Side-chain replacements in an antibody against a GAF domain-containing protein

The target is a GAF domain-containing protein from a Verrucomicrobiota bacterium: MQPVRANFLPHPELARRRPLLQDYLAELSRAITPANFLSISGAHVSQILQDMFQHVGADEGSIWLLDNPKTHLIVAYNSGPDAETIVGFKQPLTRGIVSMVAATEQPVVENQVFKNAEHSPNLDRITHKTTYAMMVVPFYILEHLHGVVSCVQLTSITSEDGRPVLVGNEPLGFERSDLDSFRKGIGVISQLIDFRLFKQALGWV

The starting antibody Fv, numbered sequentially along each chain, is: VH: EVQLVESGGGLVKPGGSLRLSCAASGYTYSTGSMHWVRQAPGKGLEWIGYINREIELSHYNEKFKTRFTISVDKAKNSAYLQMNSLRAEDTAVYYCTRTGRDTAYFAYWGQGTLVTVSS VL: DIQMTQSPSSLSASVGDRVTITCRASEDIKGFLAWYQQKPGKVPKLLIYDADILQTGVPSRFSGTGSGTDYTLTISSLQPEDVATYFCQQRYSPSPTFGQGTKLEIK

In silico complex, binder last:
Amino acid sequence: MQPVRANFLPHPELARRRPLLQDYLAELSRAITPANFLSISGAHVSQILQDMFQHVGADEGSIWLLDNPKTHLIVAYNSGPDAETIVGFKQPLTRGIVSMVAATEQPVVENQVFKNAEHSPNLDRITHKTTYAMMVVPFYILEHLHGVVSCVQLTSITSEDGRPVLVGNEPLGFERSDLDSFRKGIGVISQLIDFRLFKQALGWV
Amino acid sequence: EVQLVESGGGLVKPGGSLRLSCAASGYTYSTGSMHWVRQAPGKGLEWIGYINREIELSHYNEKFKTRFTISVDKAKNSAYLQMNSLRAEDTAVYYCTRTGRDTAYFAYWGQGTLVTVSS
Amino acid sequence: DIQMTQSPSSLSASVGDRVTITCRASEDIKGFLAWYQQKPGKVPKLLIYDADILQTGVPSRFSGTGSGTDYTLTISSLQPEDVATYFCQQRYSPSPTFGQGTKLEIK
Repeated sequence: MQPVRANFLPHPELARRRPLLQDYLAELSRAITPANFLSISGAHVSQILQDMFQHVGADEGSIWLLDNPKTHLIVAYNSGPDAETIVGFKQPLTRGIVSMVAATEQPVVENQVFKNAEHSPNLDRITHKTTYAMMVVPFYILEHLHGVVSCVQLTSITSEDGRPVLVGNEPLGFERSDLDSFRKGIGVISQLIDFRLFKQALGWV
Repeated sequence: EVQLVESGGGLVKPGGSLRLSCAASGYTYSTGSMHWVRQAPGKGLEWIGYINREIELSHYNEKFKTRFTISVDKAKNSAYLQMNSLRAEDTAVYYCTRTGRDTAYFAYWGQGTLVTVSS
Repeated sequence: DIQMTQSPSSLSASVGDRVTITCRASEDIKGFLAWYQQKPGKVPKLLIYDADILQTGVPSRFSGTGSGTDYTLTISSLQPEDVATYFCQQRYSPSPTFGQGTKLEIK
């Protein structure tokens, strides 16, 4: 009995089925939603994300997924204490640093988020926190853009106009090497999800 | 491997229009934005704009946004640059280019197509 | 837009010389800078990205340094095949911009 594997099956009868497997993988990928993301990703992905955010010096991070019409980003995961409030938050692709990264597919480090004209303060207002620094990277599943991952350094000290009060204990910000580590860690998460989708398509679970 | 091929360049009179095409091969729609960059003879490089193929959202250098439009045809794996109201200073070699997935910089360049705008 | 100013605009050097080209940004670009080489009659080629990382296949005599607004491309021992125009490019903003170029010739 020979195992069935999608991309490394040289036998002619199995190669003939590759277009069907590719179609099924595409269907599985399109079925990923903010609501089902964590169950599809697996139990350990949340812990890997938390460890990575801590490693790069972030207070917390979020996974933002494109909706089906690709007009909004929706928070599918947040590592912080306000996750129940934040998950499901929906932002138009025309606003915010996270939306800009989705559109450009260019990773960003911003260490003065309050000065960045692209920043949308809507989530900060809901959580009563101020984002001081941010890293954002694009997020892919099976080679397709599915959204972005962000991580932040927060401060609670603000002036009446919502800007951080700079009193000498501000967050340190992110370095380019932190962005490098962040990108690589998110790449591992993408590969783990890809592998789980392959297992599902091949019937191994 | 990624290959990019531009076409559609040629001679056009001032005030005219021209549509350039960029055909991509060895590549999926899932990686990077498609950009247009031009180089006037003997001059430097000038970024025109991009389109994200997955979202179909574009962004332009302010200098060009009223006259130039970037679009994509996902079925043909092609991008287009529509240029209107052409002027003599638009004479240049026009490149399509793409970012590398690992670098986020212009790692892949086509060979370019020459546009000459003269009376 | 972020303006990128290269210096010098042209230079001549002898084979074996150490060559230095500089690029200054109008604001802090946080190390998000690339260097490109364009040989005569050819398309641009990525040499260095993120200020100091050498692209695969690029000879080790090329190096990049810098931070903030000031960046440098160095060729440690100039070779005849290094005759080209060199461009810097920032990608910190959504609207990337290039330096005006530095033309390098052999004496």

All structures and outcomes here are computed predictions, not laboratory measurements.

Step 1 makes heavy-chain Thr28→Ala and light-chain Ile53→Asp, replacing residues with no steady hold on the target. With these built in, the target is predicted to find the antibody about as tight a partner as before, so the starting design stays the template. Ala28 only grazes target Glu143 and Asp53 makes no lasting contact, so both probably lie too far out to matter.

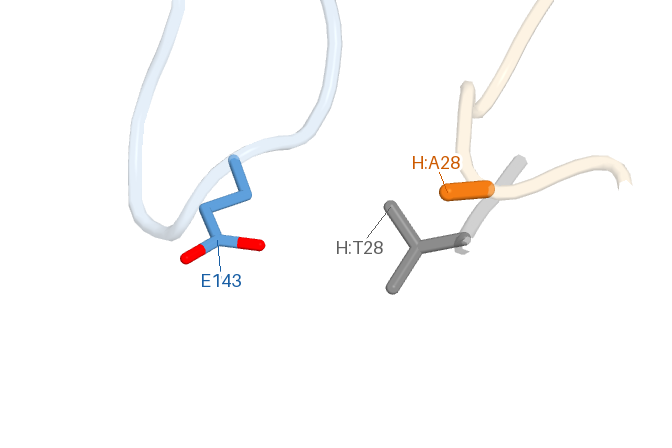
Heavy-chain Thr28→Ala near target Glu143, with the old side chain gray, the new one orange and target residues blue. Here and below, any dashes link polar atoms that lie close in one sampled model; the description keeps to bonds found in a majority of the models.

Step 2 combines heavy-chain Ser33→Phe and Leu57→Ala with light-chain Phe32→Trp. Ser33 hydrogen-bonds to the backbone of target Thr104, Leu57 brushes target Ala103, and Phe32 rests on target Val109 and Leu179. The result is a far looser predicted binder and is dropped. No reliable pose emerges; a ring may not fit where serine sits so near the target backbone.

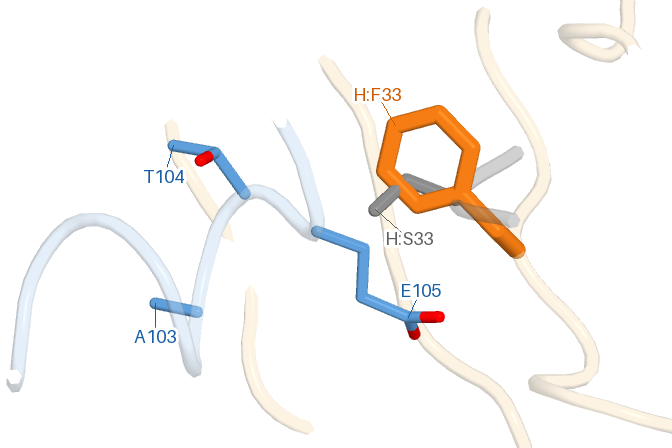
Heavy-chain Ser33→Phe, laid onto the earlier pose, with target Ala103, Thr104 and Glu105.

Step 3 pairs heavy-chain Asp102→Glu, whose backbone bonds to target Arg183, with light-chain Phe32→Ile, over target Val109 and Leu179. The pair seems to diminish predicted affinity sharply, and the template stands. The placement is again uncertain. Branched isoleucine may cover this hydrophobic patch less well than a flat ring.

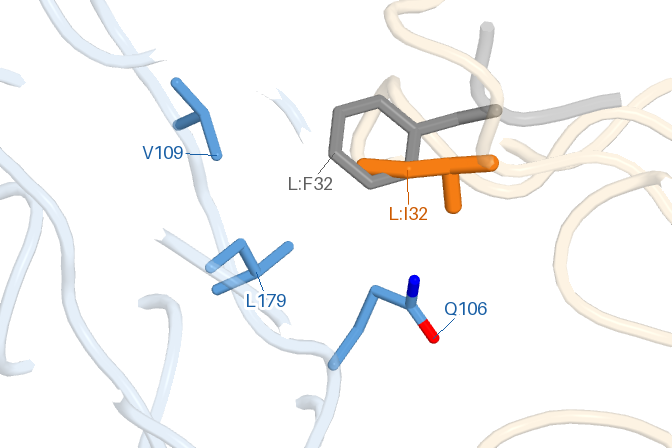
Light-chain Phe32→Ile with target Gln106, Val109 and Leu179.

Step 4 makes heavy-chain Ser33→Asp and Asp102→Ser, at the residues bonded to target Thr104 and Arg183. Carrying these, the antibody forms a weaker modelled interaction and is set aside. Ser102 keeps its backbone bond, while Asp33 bonds through backbone to target Glu105 instead of Thr104. Placing an acid beside that glutamate may be costly.

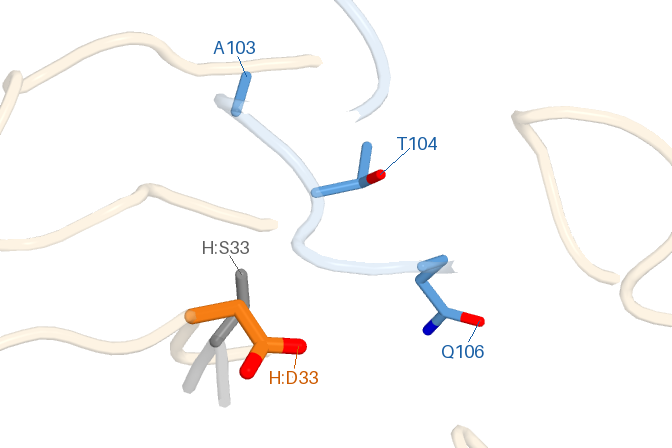
Heavy-chain Ser33→Asp with target Ala103, Thr104 and Gln106.

Step 5 makes light-chain Gly31→Phe, Phe32→Trp and Arg91→Ile. Gly31 skims target Arg176, Phe32 covers target Val109 and Leu179, and Arg91 bonds to the backbone of target Pro107. The predicted interface is far worse, so nothing is kept. The model cannot settle on a pose, but added bulk and the loss of arginine's hydrogen-bonding group are both plausible causes.

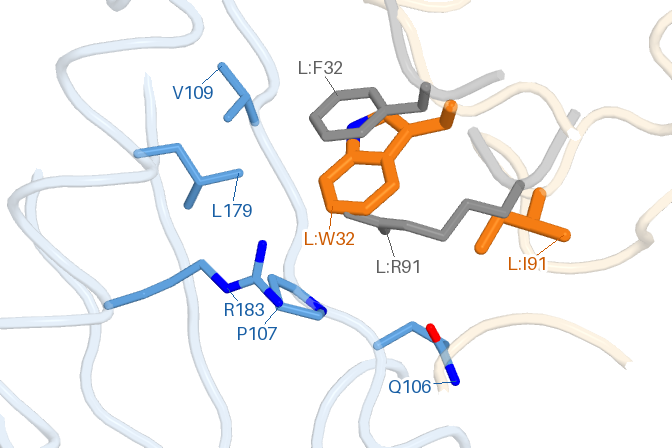
Light-chain Phe32→Trp and Arg91→Ile with target Gln106, Pro107, Val109 and Leu179.

Step 6 brings heavy-chain Ser30→Arg and Asn52→Gly with light-chain Pro94→Phe. Ser30 grazes target Glu143 and His144, Asn52 bonds to target Ala102, Ala103 and Glu105, and Pro94 lies on target Met100. The target is expected to find this a tighter partner, and it becomes the template. Arg30 holds nothing steadily and Gly52 gives up the bonds, but Phe94 spans target Met100, Val101 and Val108, while heavy-chain Leu57 gains target Thr94, Ser99 and Met100. The extra hydrophobic packing probably outweighs the losses.

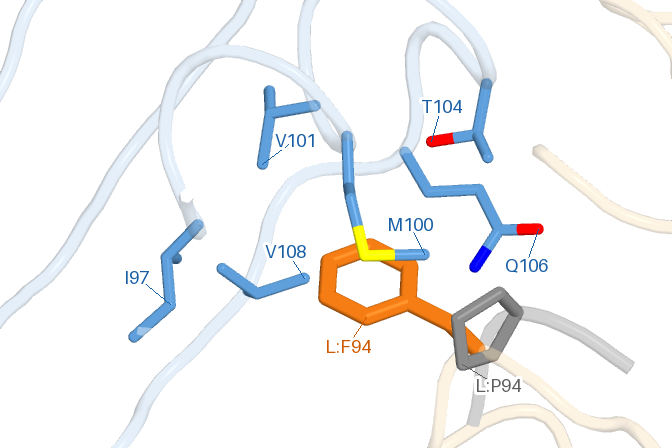
Light-chain Pro94→Phe with target Met100, Val101, Thr104 and Val108.

Step 7 makes heavy-chain Ser33→Ala, Gly52→Asn and Ile55→Leu. Ser33 bonds to target Thr104, Gly52 hardly reaches target Ala103, and Ile55 nestles among target Leu66, Lys70, Leu93, Ala102 and Ala103. This is a tighter predicted binder and the new template. Asn52 regains its bond to the Ala103 backbone, Leu55 keeps most of the old packing, and Ala33 touches only lightly. The restored bond may help, and position 33 appears not to need a hydroxyl.

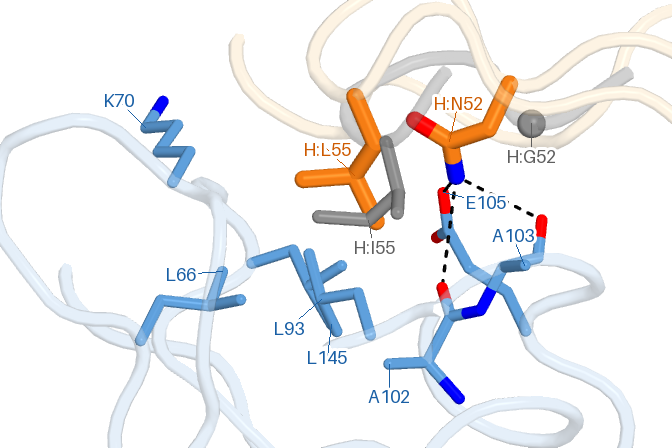
Heavy-chain Ile55→Leu and Gly52→Asn with target Leu66, Lys70, Leu93, Ala102 and Ala103.

Step 8 pairs heavy-chain Tyr29→Arg with light-chain Phe94→Pro. Tyr29 meets target Glu143 and His144, and Phe94 covers target Met100, Val101, Thr104 and Val108. The pair seems to lower predicted affinity and is not kept. Arg29 forms a salt bridge with Glu143, but Pro94 reaches only Met100. The new charge pair apparently cannot repay the lost packing.

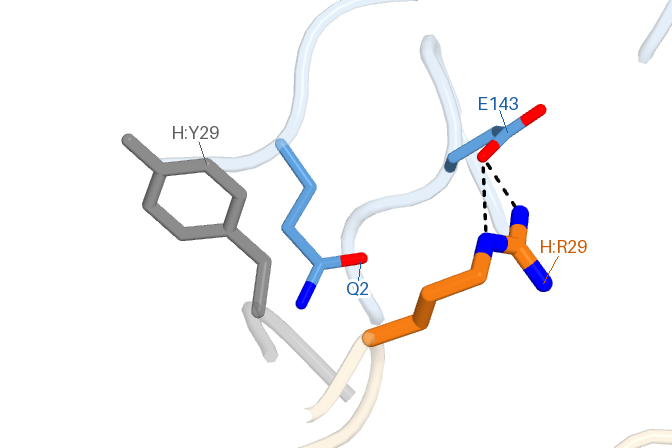
Heavy-chain Tyr29→Arg with target Gln2 and Glu143, the earlier binder laid onto the new pose.

Step 9 makes heavy-chain Asn52→Trp and light-chain Asp52→Tyr. The asparagine bonds to the backbone of target Ala103, and the aspartate forms a salt bridge with target Arg176. With both replacements, the modelled interaction is much weaker, and the template stays. No dependable pose is found; trading two small polar contacts for large rings may crowd the interface.

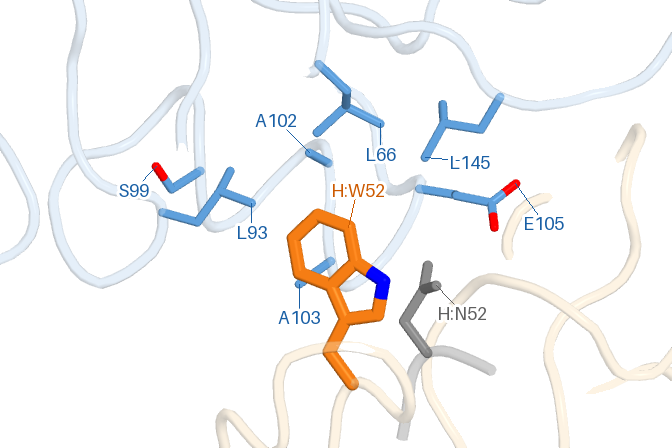
Heavy-chain Asn52→Trp with target Ala102, Ala103 and Glu105.

Step 10 combines heavy-chain Asn52→Leu and Leu57→Val with light-chain Lys30→Gln. Asn52 bonds to target Ala103, Leu57 lies against target Leu93 and Ala103, and Lys30 brushes target Asn111 and Arg176. The computed interface is far poorer, and the variant is dropped. Its placement is unresolved. Since glycine is tolerated at heavy-chain 52, leucine's nonpolar bulk is a likelier problem than the missing bond alone.

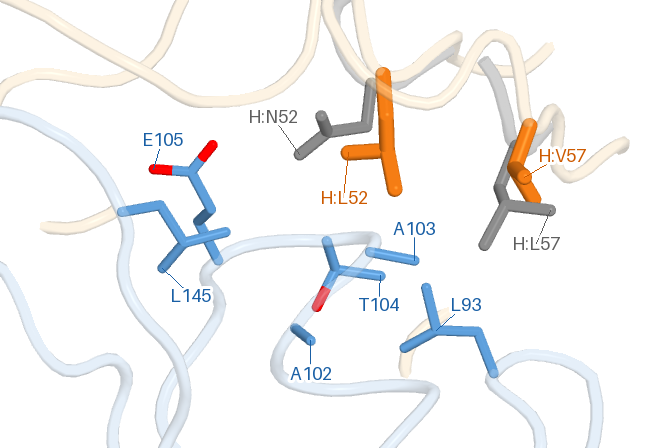
Heavy-chain Asn52→Leu and Leu57→Val, laid onto the earlier pose, with target Leu93, Ala102 and Ala103.

Step 11 makes heavy-chain Tyr27→Leu with light-chain Phe32→Met and Tyr92→Trp. Tyr27 grazes target His144, Phe32 contacts target Val109, Arg176 and Leu179, and Tyr92 skims target Val109 and Glu110. The target is predicted to find this a much looser partner, so the template holds. Leu27 has no steady contact and Trp92 settles on Val109, but Met32 retains only Val109. Phenylalanine's shape probably matters here, beyond its hydrophobicity.

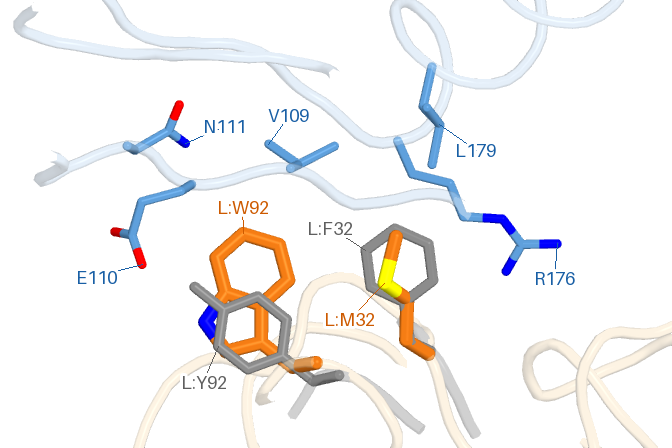
Light-chain Phe32→Met and Tyr92→Trp with target Val109, Glu110, Arg176 and Leu179.

Step 12 joins heavy-chain Tyr29→Asn and Asn52→Phe to light-chain Phe94→Leu. The old residues meet target Glu143 and His144, target Ala103, and the patch around target Met100, respectively. The result is a far looser predicted binder and is set aside. There is no trustworthy pose to explain it, though bulk at heavy-chain 52 is again a suspect.

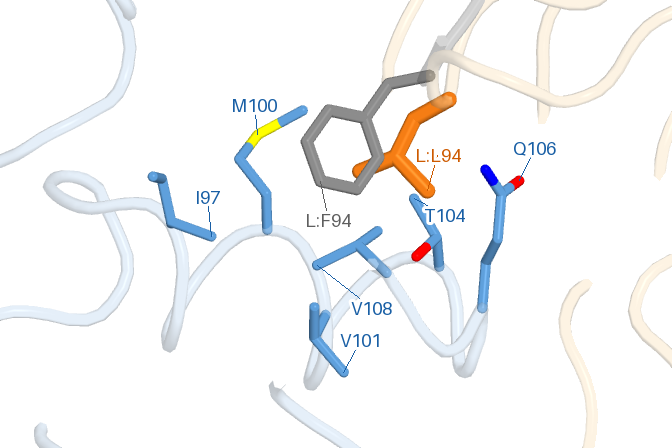
Light-chain Phe94→Leu, laid onto the earlier pose, with target Met100, Val101, Thr104 and Val108.

Step 13 makes light-chain Lys30→Leu and Phe94→Leu. Lys30 lightly touches target Asn111 and Arg176, and Phe94 covers the target Met100 patch. The pair seems to enhance predicted affinity and is carried forward as the template. Leu30 packs against target Val109, and Leu94 against target Met100, Gln106 and Val108. Light-chain Tyr92 now also lies on Val109 and bonds to the Asn111 backbone. Fuller burial of Val109 may explain the gain, and the loss in step 12 now points toward its heavy-chain replacements.

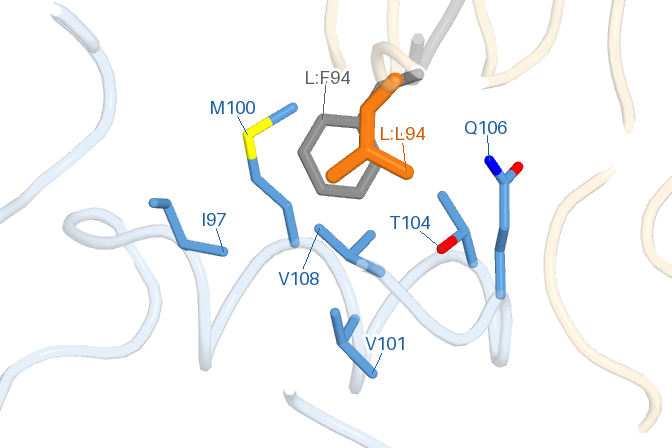
Light-chain Phe94→Leu with target Met100, Gln106 and Val108.

Step 14 pairs heavy-chain Glu54→Arg with light-chain Leu94→Phe. Glu54 forms a salt bridge with target Lys70, and Leu94 contacts target Met100, Gln106 and Val108. Carrying these, the antibody has a weaker computed interaction and is not kept. Arg54 leaves Lys70 and only brushes other residues, Phe94 exchanges Gln106 for Val101, and light-chain Tyr92 loses its new contacts. Reversing the charge opposite a lysine is a likely cost.

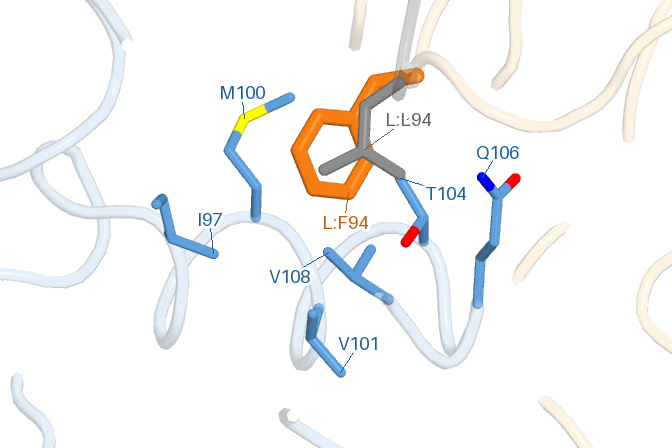
Light-chain Leu94→Phe with target Met100, Val101, Gln106 and Val108.

Step 15 makes heavy-chain Gly32→Asn and Asp102→Glu with light-chain Leu94→Phe. Gly32 bonds through backbone to target Glu105, Asp102 grazes target Arg183, and Leu94 sits on the target Met100 patch. The predicted interface is about equal to the template's, which stays. Asn32 adds a bond to Glu105, Glu102 remains marginal, and light-chain Tyr92 again loses its contacts, so gains and losses may cancel. Tolerance of Phe94 and Glu102 here casts suspicion on Arg54 in step 14 and Ile32 in step 3.

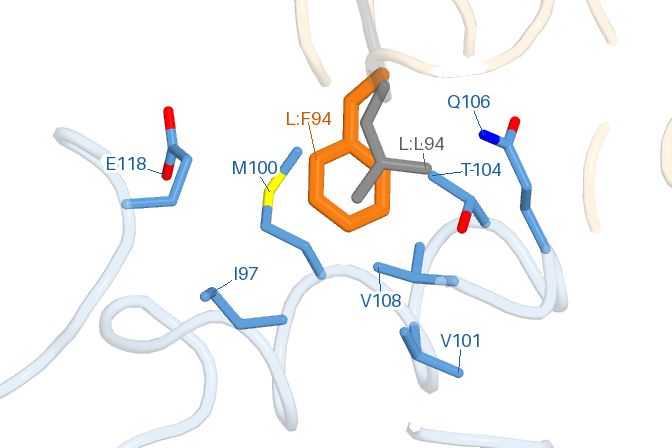
Light-chain Leu94→Phe with target Met100, Val101, Val108 and Glu118.

The best design comes from step 13, with a confidently modelled interface and far stronger predicted binding than the start. It carries heavy-chain Ser30→Arg, Ser33→Ala and Ile55→Leu, plus light-chain Lys30→Leu and Pro94→Leu: VH: EVQLVESGGGLVKPGGSLRLSCAASGYTYRTGAMHWVRQAPGKGLEWIGYINRELELSHYNEKFKTRFTISVDKAKNSAYLQMNSLRAEDTAVYYCTRTGRDTAYFAYWGQGTLVTVSS VL: DIQMTQSPSSLSASVGDRVTITCRASEDILGFLAWYQQKPGKVPKLLIYDADILQTGVPSRFSGTGSGTDYTLTISSLQPEDVATYFCQQRYSLSPTFGQGTKLEIK

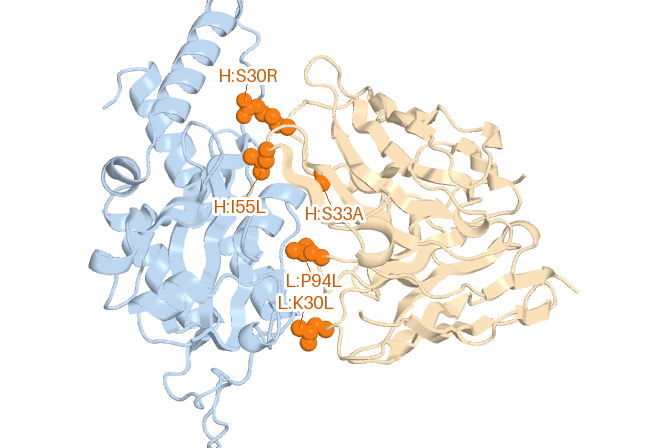
The final complex, with the target pale blue, the antibody pale orange and side chains differing from the start as orange spheres.

Because the replacements come in groups, each position's role is inferred. On the light chain, the predictions favor leucine or phenylalanine at 94 against target Met100 and Val108, and Leu30, Phe32 and Tyr92 around target Val109. Phe32 also covers target Arg176 and Leu179, while Arg91 bonds to target Gln106 and Pro107.

On the heavy chain, they favor a small neutral residue at 33 beside target Thr104, asparagine at 52 for the target Ala103 backbone, and glutamate at 54 opposite target Lys70. Aliphatic side chains at 55 and 57 suit the surface around target Leu93, Ala102 and Ala103.

The predictions argue against large or acidic residues at heavy-chain 33, bulky hydrophobic ones at heavy-chain 52, a positive charge at heavy-chain 54, proline at light-chain 94, and replacing light-chain Phe32.